The site on this target, an SCP2 sterol-binding domain-containing protein from Actinomycetota, posed a problem of mixed chemistry. Methionine and leucine side chains lay close to hydroxyls, amides and arginines, so a binder had to cover nonpolar surface without stranding polar groups.

Target sequence: MTTGTSERRRSPAAAFFDDLAGRGCEPLLKNVSGTIRFDLDDGGRVEHWSVSIDEGDVAVSHSRARADAVIRLAKSTFEGMIGGRVNAMAATLRGELVAEGDLSLMTMFQRVFPGPAGT

Starting binder, a 94-residue minibinder: SSSEEELEALLLRLYYAGKSGPDKVQKVIEKAKKILKKLYEEFPGKPAHPLFLRFMFSLLDKLEKAVKKGDKEEVRQLLRDLPDMIRAFIEAQR

Computed backbone of the complex, before any changes:
């Protein structure tokens, strides 16, 4: 293990949202419109990631404003979802996360899981 | 349970409907609704069932609308979402 530098990496969750925002238009969400907010609990600190979708055009912010759907879960669980290790819908049905509002928005958004590794 | 077996068989029906065309997709939508109604009647009060049913009926409604619009790509996506939801439900029951 040799690093040579002290560069920091963003968390997998932050990298996911930054990548999603950088796409602009997400084809898997082209018929999807609405706002979904993820409240990620990281050891008692809650990160807010608001995803606004307008027929596939995605914008991401840290807004705490009302959203059409709000998903609350441990950050580690979310990172398992984007890594392909956790089935998002099964976790929801087992009560491992709290989903409020437009549940169809959540099921359509989950199309972008897993991450780019193709698992 | 017999409703869970019908859900598993529905996976095959969804797969073949996706390869067949809009008339077959509509028939599978109606079959799915009947199975889900039976599931509701068999297991009232279980925590996972009401949420699963809400997800499924919402997805089926969107699928039916996509079929009527002739939106082939949205139909394809929803025919992947529905089996994923069924598998998630079966997994959550273990």
């Amino acid at each position: 293990m040799t690093t040579g530098t002290s560069e920091r990496r963003r968390s997998p969750a932050a990298a996911f949202f930054d990548d999603l925002a950088g796409r602009g238009c997400e084809p898997l969400l082209k018929n999807v419109s609405g706002t979904i907010r993820f409240d990620l609990d990281d050891g008692g600190r809650v990160e807010h990631w608001s995803v606004s979708i307008d027929e596939g055009d995605v914008a991401v912010s840290h807004s705490r404003a009302r959203a059409d759907a709000v998903i609350r879960l441990a950050k580690s669980t979310f990172e398992g979802m984007i890594g392909g290790r956790v089935n998002a819908m099964a976790a929801t049905l087992r009560g491992e996360l709290v989903a409020e509002g437009d549940l169809s928005l959540m099921t359509m958004f989950q199309r972008v899981f897993p991450g780019p590794a193709g698992t | 349970s017999s409703s869970e077996e019908e859900l598993e068989a529905l996976l095959l029906r969804l797969y073949y409907a996706g390869k067949s065309g809009p008339d077959k997709v509509q028939k599978v939508i109606e079959k799915a609704k009947k199975i889900l109604k039976k599931l509701y009647e068999e297991f009232p009060g279980k925590p996972a069932h009401p949420l699963f049913l809400r997800f499924m009926f919402s997805l089926l409604d969107k699928l039916e609308k996509a079929v009527k619009k002739g939106d082939k790509e949205e139909v394809r996506q929803l025919l992947r979402d529905l089996p994923d939801m069924i598998r998630a439900f079966i997994e959550a029951q273990r």

The binder initially set helix 3 against target M89, T92, L93 and L103, while helix 4 reached target N31, A90 and R111. Every structure and binding effect described here, however plausible, was computed rather than measured. Each mutant was built on, and compared with, the best design so far, called the incumbent.

## Mutant 1

D84F+E91K was expected to be a much weaker binder than the start. Binder D84 had made no steady contact, but E91 had touched target A90 and formed a salt bridge with target R94. Lysine may have turned that attraction into repulsion, though the mutant could not be placed reliably.

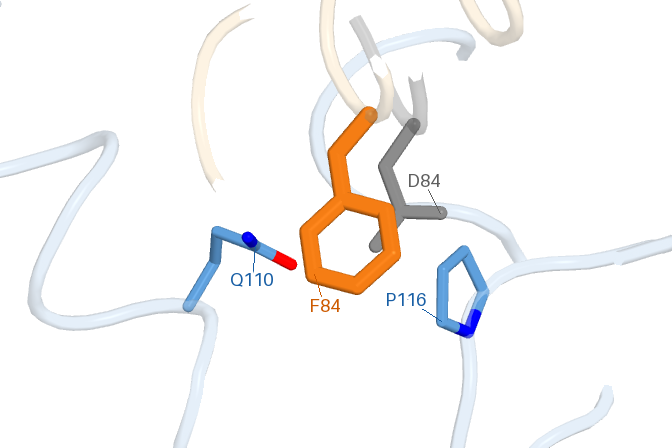
D84F near target Q110 and P116, with the old side chain gray, the new one orange and target residues blue. The close-ups each come from a single predicted structure, whose polar contacts are dashed; the description keeps to bonds found in a majority of the models.

## Mutant 2

D71N+Q77L was expected to be a stronger binder and became the incumbent. Binder N71 preserved the hydrogen bond to target N31. Where Q77 had only grazed target L28 and R111, leucine packed against both, plausibly because it suited a fellow leucine and the aliphatic stem of arginine.

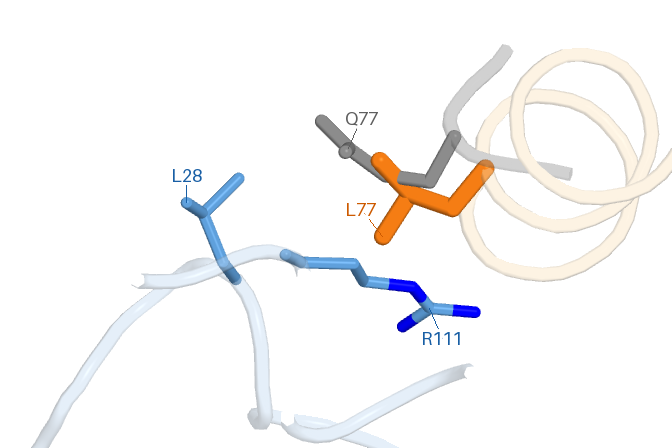
Q77L beside target L28 and R111.

## Mutant 3

A weaker binder was expected from H49F+L51H. Neither residue at binder position 49 made steady contact. L51 had rested on target T92 and L93, whereas histidine merely brushed L93, and neighbouring contacts lapsed too. A polar ring probably suited this patch poorly.

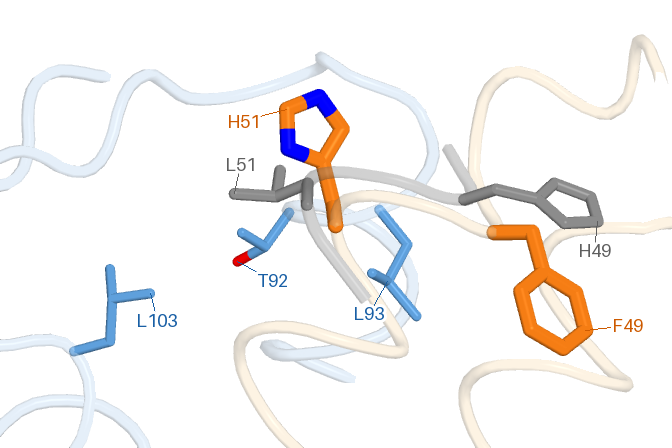
L51H and H49F with target T92, L93 and L103.

## Mutant 4

D84S+M85F was also expected to be a weaker binder. Binder position 84 remained uninvolved. F85 added target L93 to methionine's contact with target M89, but binder F52 lost L93 and E91 lost target A90. The rigid ring may have displaced its neighbours.

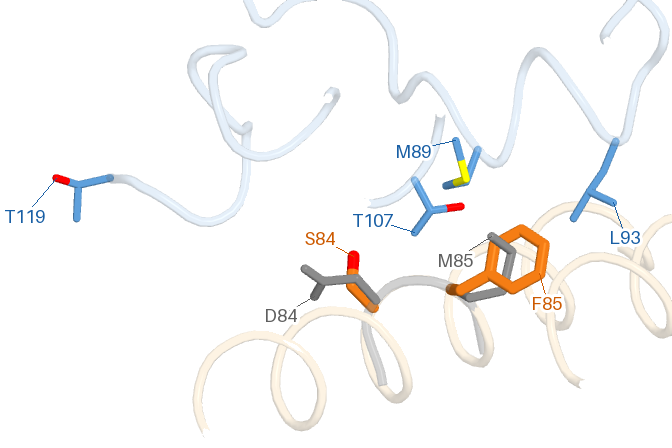
M85F and D84S with target M89, L93 and T107.

## Mutant 5

With A48G+R54M, the expectation was a far weaker binder. Binder position 48 skimmed target L93 before and after, while methionine gave up most of R54's packing on target L103. That loss may have contributed, but the contacts hardly explained so large a decline.

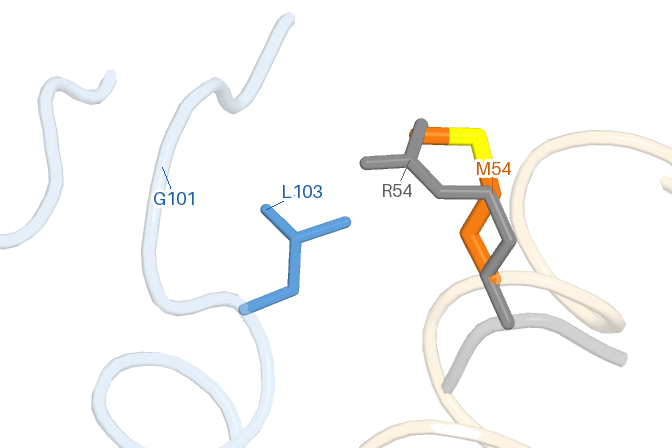
R54M near target G101 and L103.

## Mutant 6

L51V+D84E was expected to be a much weaker binder. The shorter valine kept target L93 but no longer reached T92. Binder E84 gained a hydrogen bond to target N87, while the bridge from binder E91 to target R94 disappeared. The new bond apparently could not offset these losses.

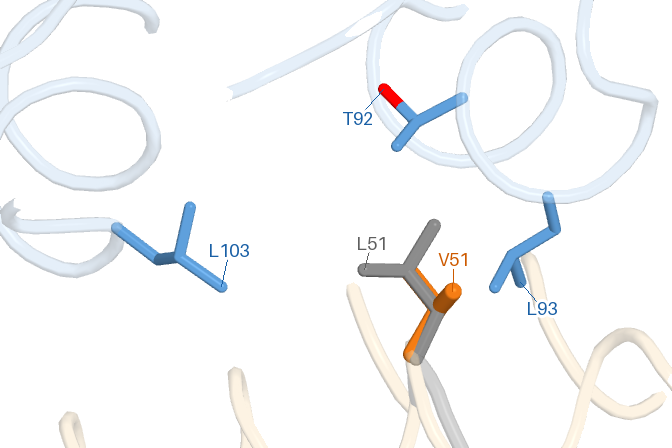
L51V with target T92, L93 and L103.

## Mutant 7

For R54Q+K62E, a weaker binder was expected. Binder Q54 still lay against target L103, and E62 added a hydrogen bond to target S104 while retaining lysine's packing there. The contacts did not explain the decline, though replacing two positive charges near target D102 may have mattered.

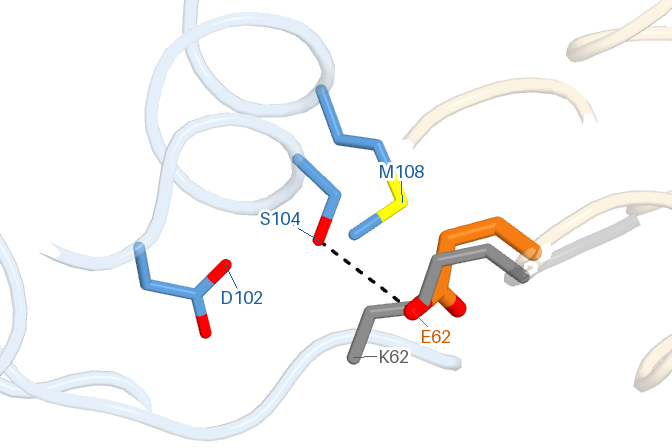
K62E near target D102, S104 and M108.

## Mutant 8

L59W+E74D was expected to be a considerably weaker binder. Tryptophan extended leucine's contact with target T107 to M89, and binder D74 kept the salt bridge to target R111. However, binder D81 lost its own bridge to R111, N71 lost its bond to target N31, and L51 changed partners, suggesting that the bulky indole had shifted the binder.

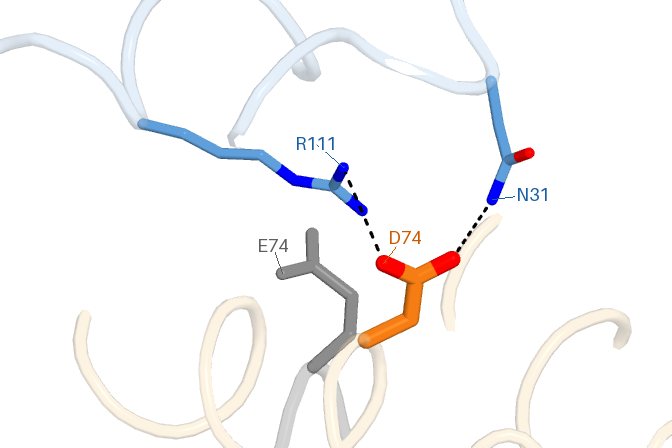
E74D with target N31 and R111, the old binder superimposed on the new pose.

## Mutant 9

D81Q+M85Y was expected to yield a weaker binder. Binder Q81 traded the salt bridge with target R111 for hydrogen bonds to R111 and the T107 backbone. Y85 reached beyond target M89 to T107 and Q110. These gains perhaps counted for less than the lost charge pair and the broken hydrogen bonds of binder S58 and N71.

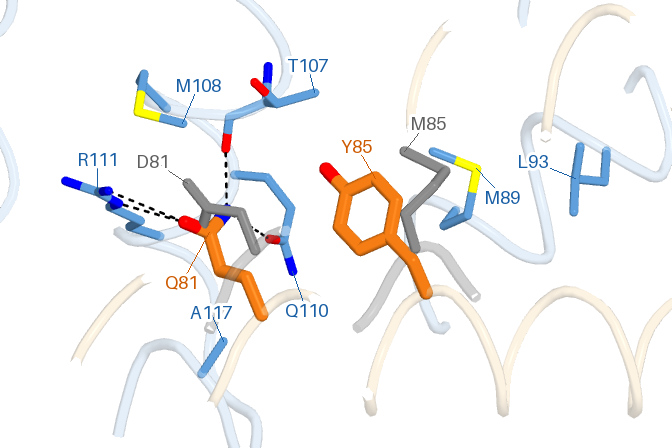
D81Q and M85Y with target M89, T107, Q110 and R111.

## Mutant 10

L59A+K62V, expected to be a stronger binder, took over as incumbent. Binder L59 and K62 had packed on target T107 and S104 respectively, and their replacements made only glancing contact. Nearby, binder F52 gained target M89, F55 gained A99 and S58 packed on S104, although some contacts with target A90 and L93 lapsed. Smaller side chains may have let helix 3 settle more closely.

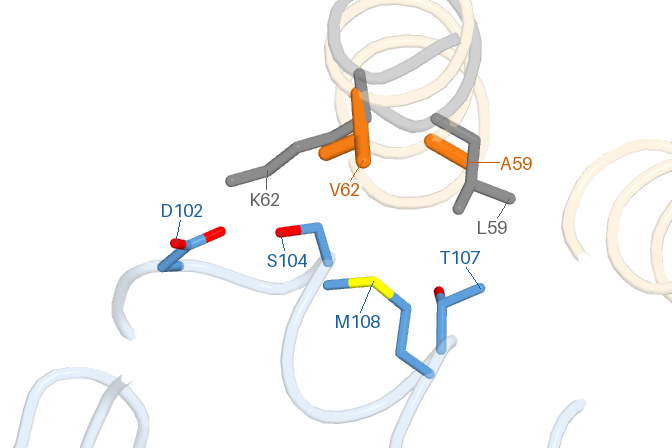
K62V and L59A with target D102, S104, T107 and M108.

## Mutant 11

A17M+V62L was expected to be a weaker binder. Binder position 17 stayed out of the interface. Leucine pressed on target S104 and M108, which valine had only skimmed, but binder D81 and M85 both lost target T107. Extra length at 62 may have held them away.

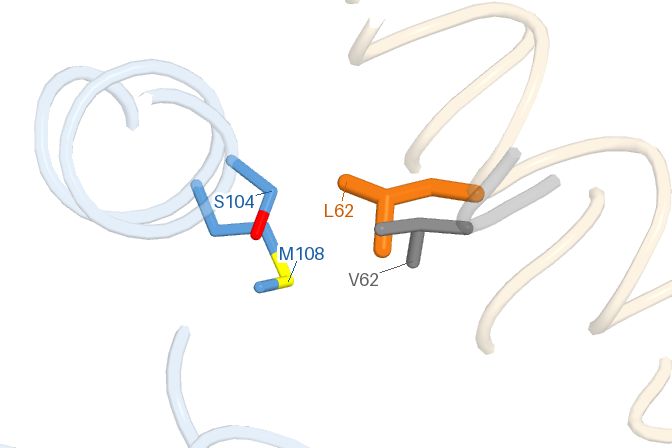
V62L beside target S104 and M108.

## Mutant 12

The expectation for E74K+M85E was a far weaker binder. Binder E74 had paired with target R111, and M85 had covered target M89 and T107. No dependable pose emerged, but a positive charge facing arginine and a carboxylate on nonpolar surface were both plausible liabilities.

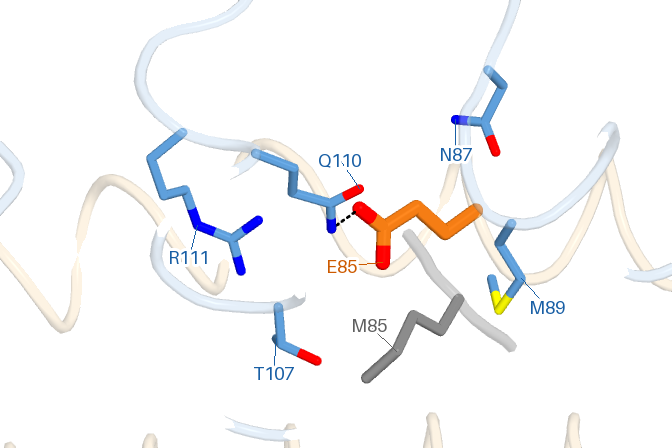
M85E near target M89, T107 and R111.

## Mutant 13

A48G+E74Q was expected to be a stronger binder and replaced the incumbent. Binder Q74 stayed against target N31 and exchanged the salt bridge with target R111 for a hydrogen bond. Glycine loosened position 48's packing on target L93, while binder H49 gained L93 and L51 gained target L97 and V98. Removing a methyl may have allowed this repacking, but A48G had also been in the much weaker mutant 5, so the credit remained unassigned.

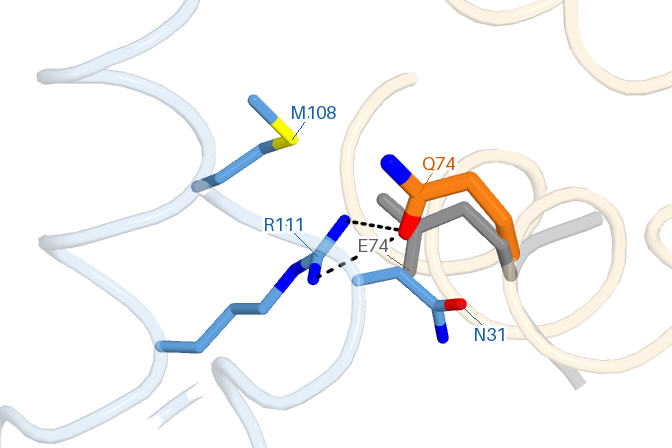
E74Q with target N31, M108 and R111.

## Mutant 14

Q74D+L77W was expected to give a weaker binder. Binder D74 hydrogen-bonded to target N31 but lost glutamine's bond to target R111. Tryptophan touched target L28 as well as R111, yet binder N71 lost its bond to N31. A short acid beside a large ring perhaps fitted this edge poorly.

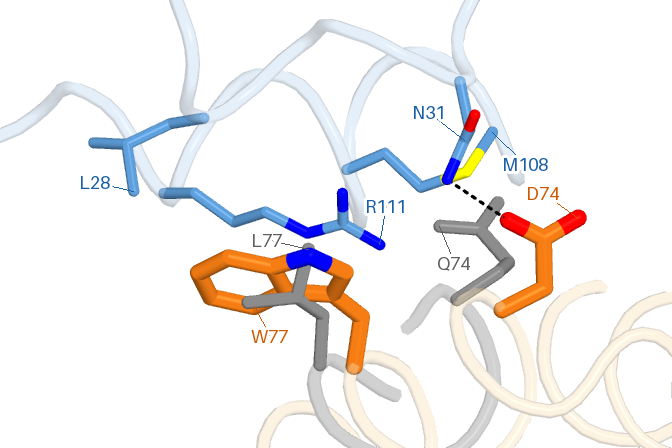
Q74D and L77W with target L28, N31 and R111.

## Mutant 15

A much weaker binder was expected of A59K+E73I. Binder position 73 lost only a faint contact with target N31. Unlike alanine, K59 packed on and hydrogen-bonded to target T107, but it brought positive charge close to target R111. Binder L51 also withdrew from target L97 and V98. Repulsion and crowding were both possible causes.

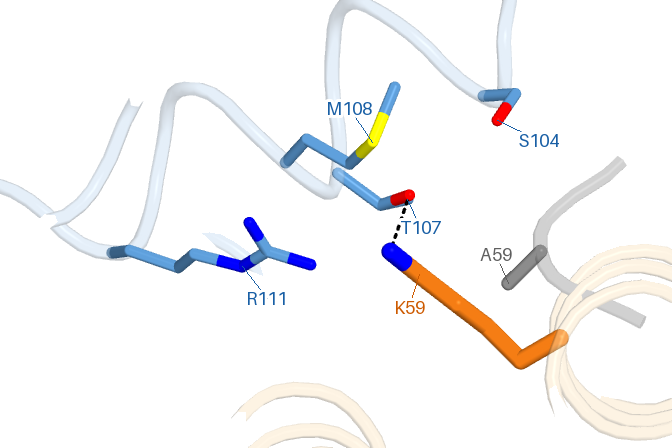
A59K with target S104, T107, M108 and R111.

## Mutant 16

D23E+H49F was expected to be about as strong a binder as the incumbent, which was retained. Binder position 23 made no steady contact either way, and F49 touched target L93 more lightly than histidine had. This tolerance hinted that L51H had driven the decline in mutant 3.

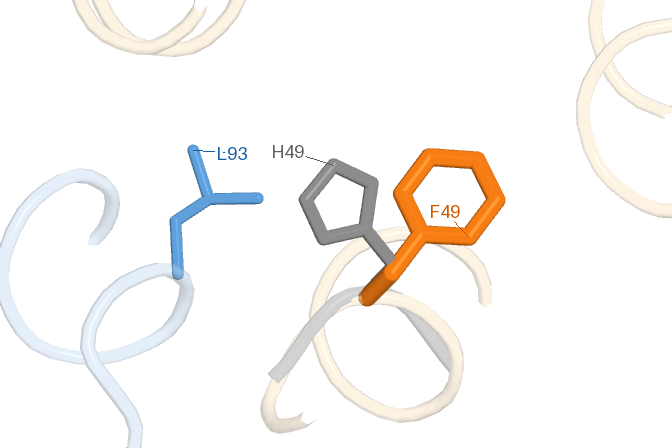
H49F beside target L93.

## Mutant 17

H49M+Q74S left the expected binding strength essentially unchanged and was not carried forward. Binder M49 only brushed target L93. Serine lost glutamine's bond to target R111 and most of its contact with N31, and binder N71's bond to N31 also lapsed. These peripheral hydrogen bonds therefore seemed dispensable.

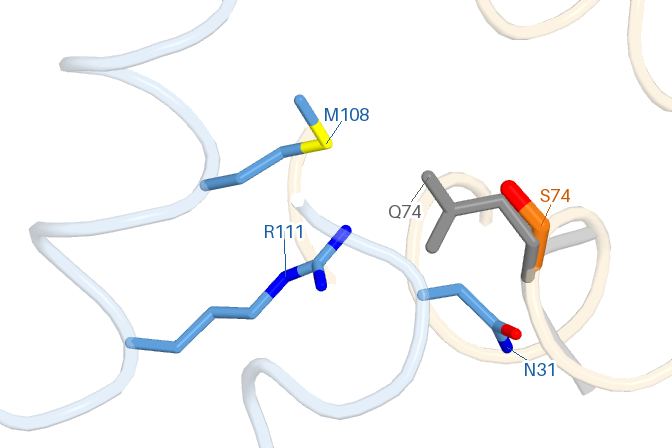
Q74S near target N31, M108 and R111.

## Mutant 18

L51H+D81Q was expected to be a far weaker binder. Binder L51 had nestled among target T92, L97, V98 and A99, and D81 had formed a salt bridge with target R111. The mutant had no reliable pose, but losing both a nonpolar anchor and a charge pair offered a likely explanation.

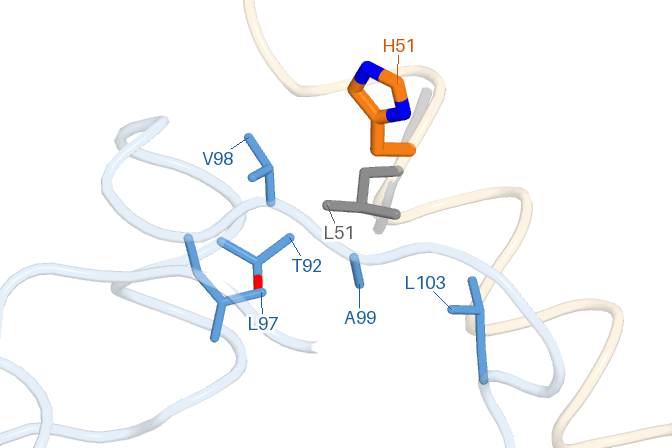
L51H with target T92, L97, V98, A99 and L103, the mutant superimposed on the earlier design's pose.

## What the target favored

The best design overall was mutant 13, carrying A48G+L59A+K62V+D71N+E74Q+Q77L. Its interface was modelled with confidence, and it was expected to be a much stronger binder than the start.

Final binder: SSSEEELEALLLRLYYAGKSGPDKVQKVIEKAKKILKKLYEEFPGKPGHPLFLRFMFSALDVLEKAVKKGNKEQVRLLLRDLPDMIRAFIEAQR

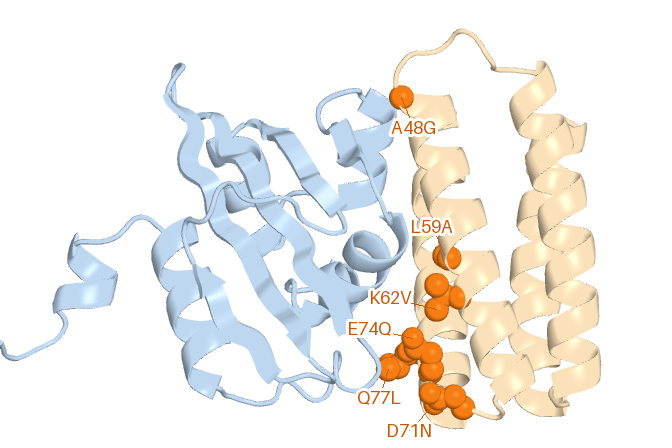
The final complex, with the target pale blue, the binder pale orange and side chains that differ from the start as orange spheres.

Because mutations came in pairs, individual preferences remained inferences. The predictions favored a nonpolar core of binder L51, F52, F55, M85 and F89 over target M89, T92, L93, L97 to A99 and L103. Around it, binder R54 lay on target L103, S58 bonded to the backbone of target S104, and L77 and D81 met target R111 with a nonpolar side chain and a carboxylate. Small residues were favored at binder positions 59 and 62, and a neutral polar one at 74, while position 49 was permissive.

The predictions argued against shortening L51 or making it polar, placing rings or an acid at binder position 85, enlarging 59, 62 or 77, replacing R54, D81 or D84, and setting lysine opposite the target's arginines. Added contacts often accompanied weaker predicted binding, so the fit of the whole helical face appeared to matter more than the reach of any one side chain.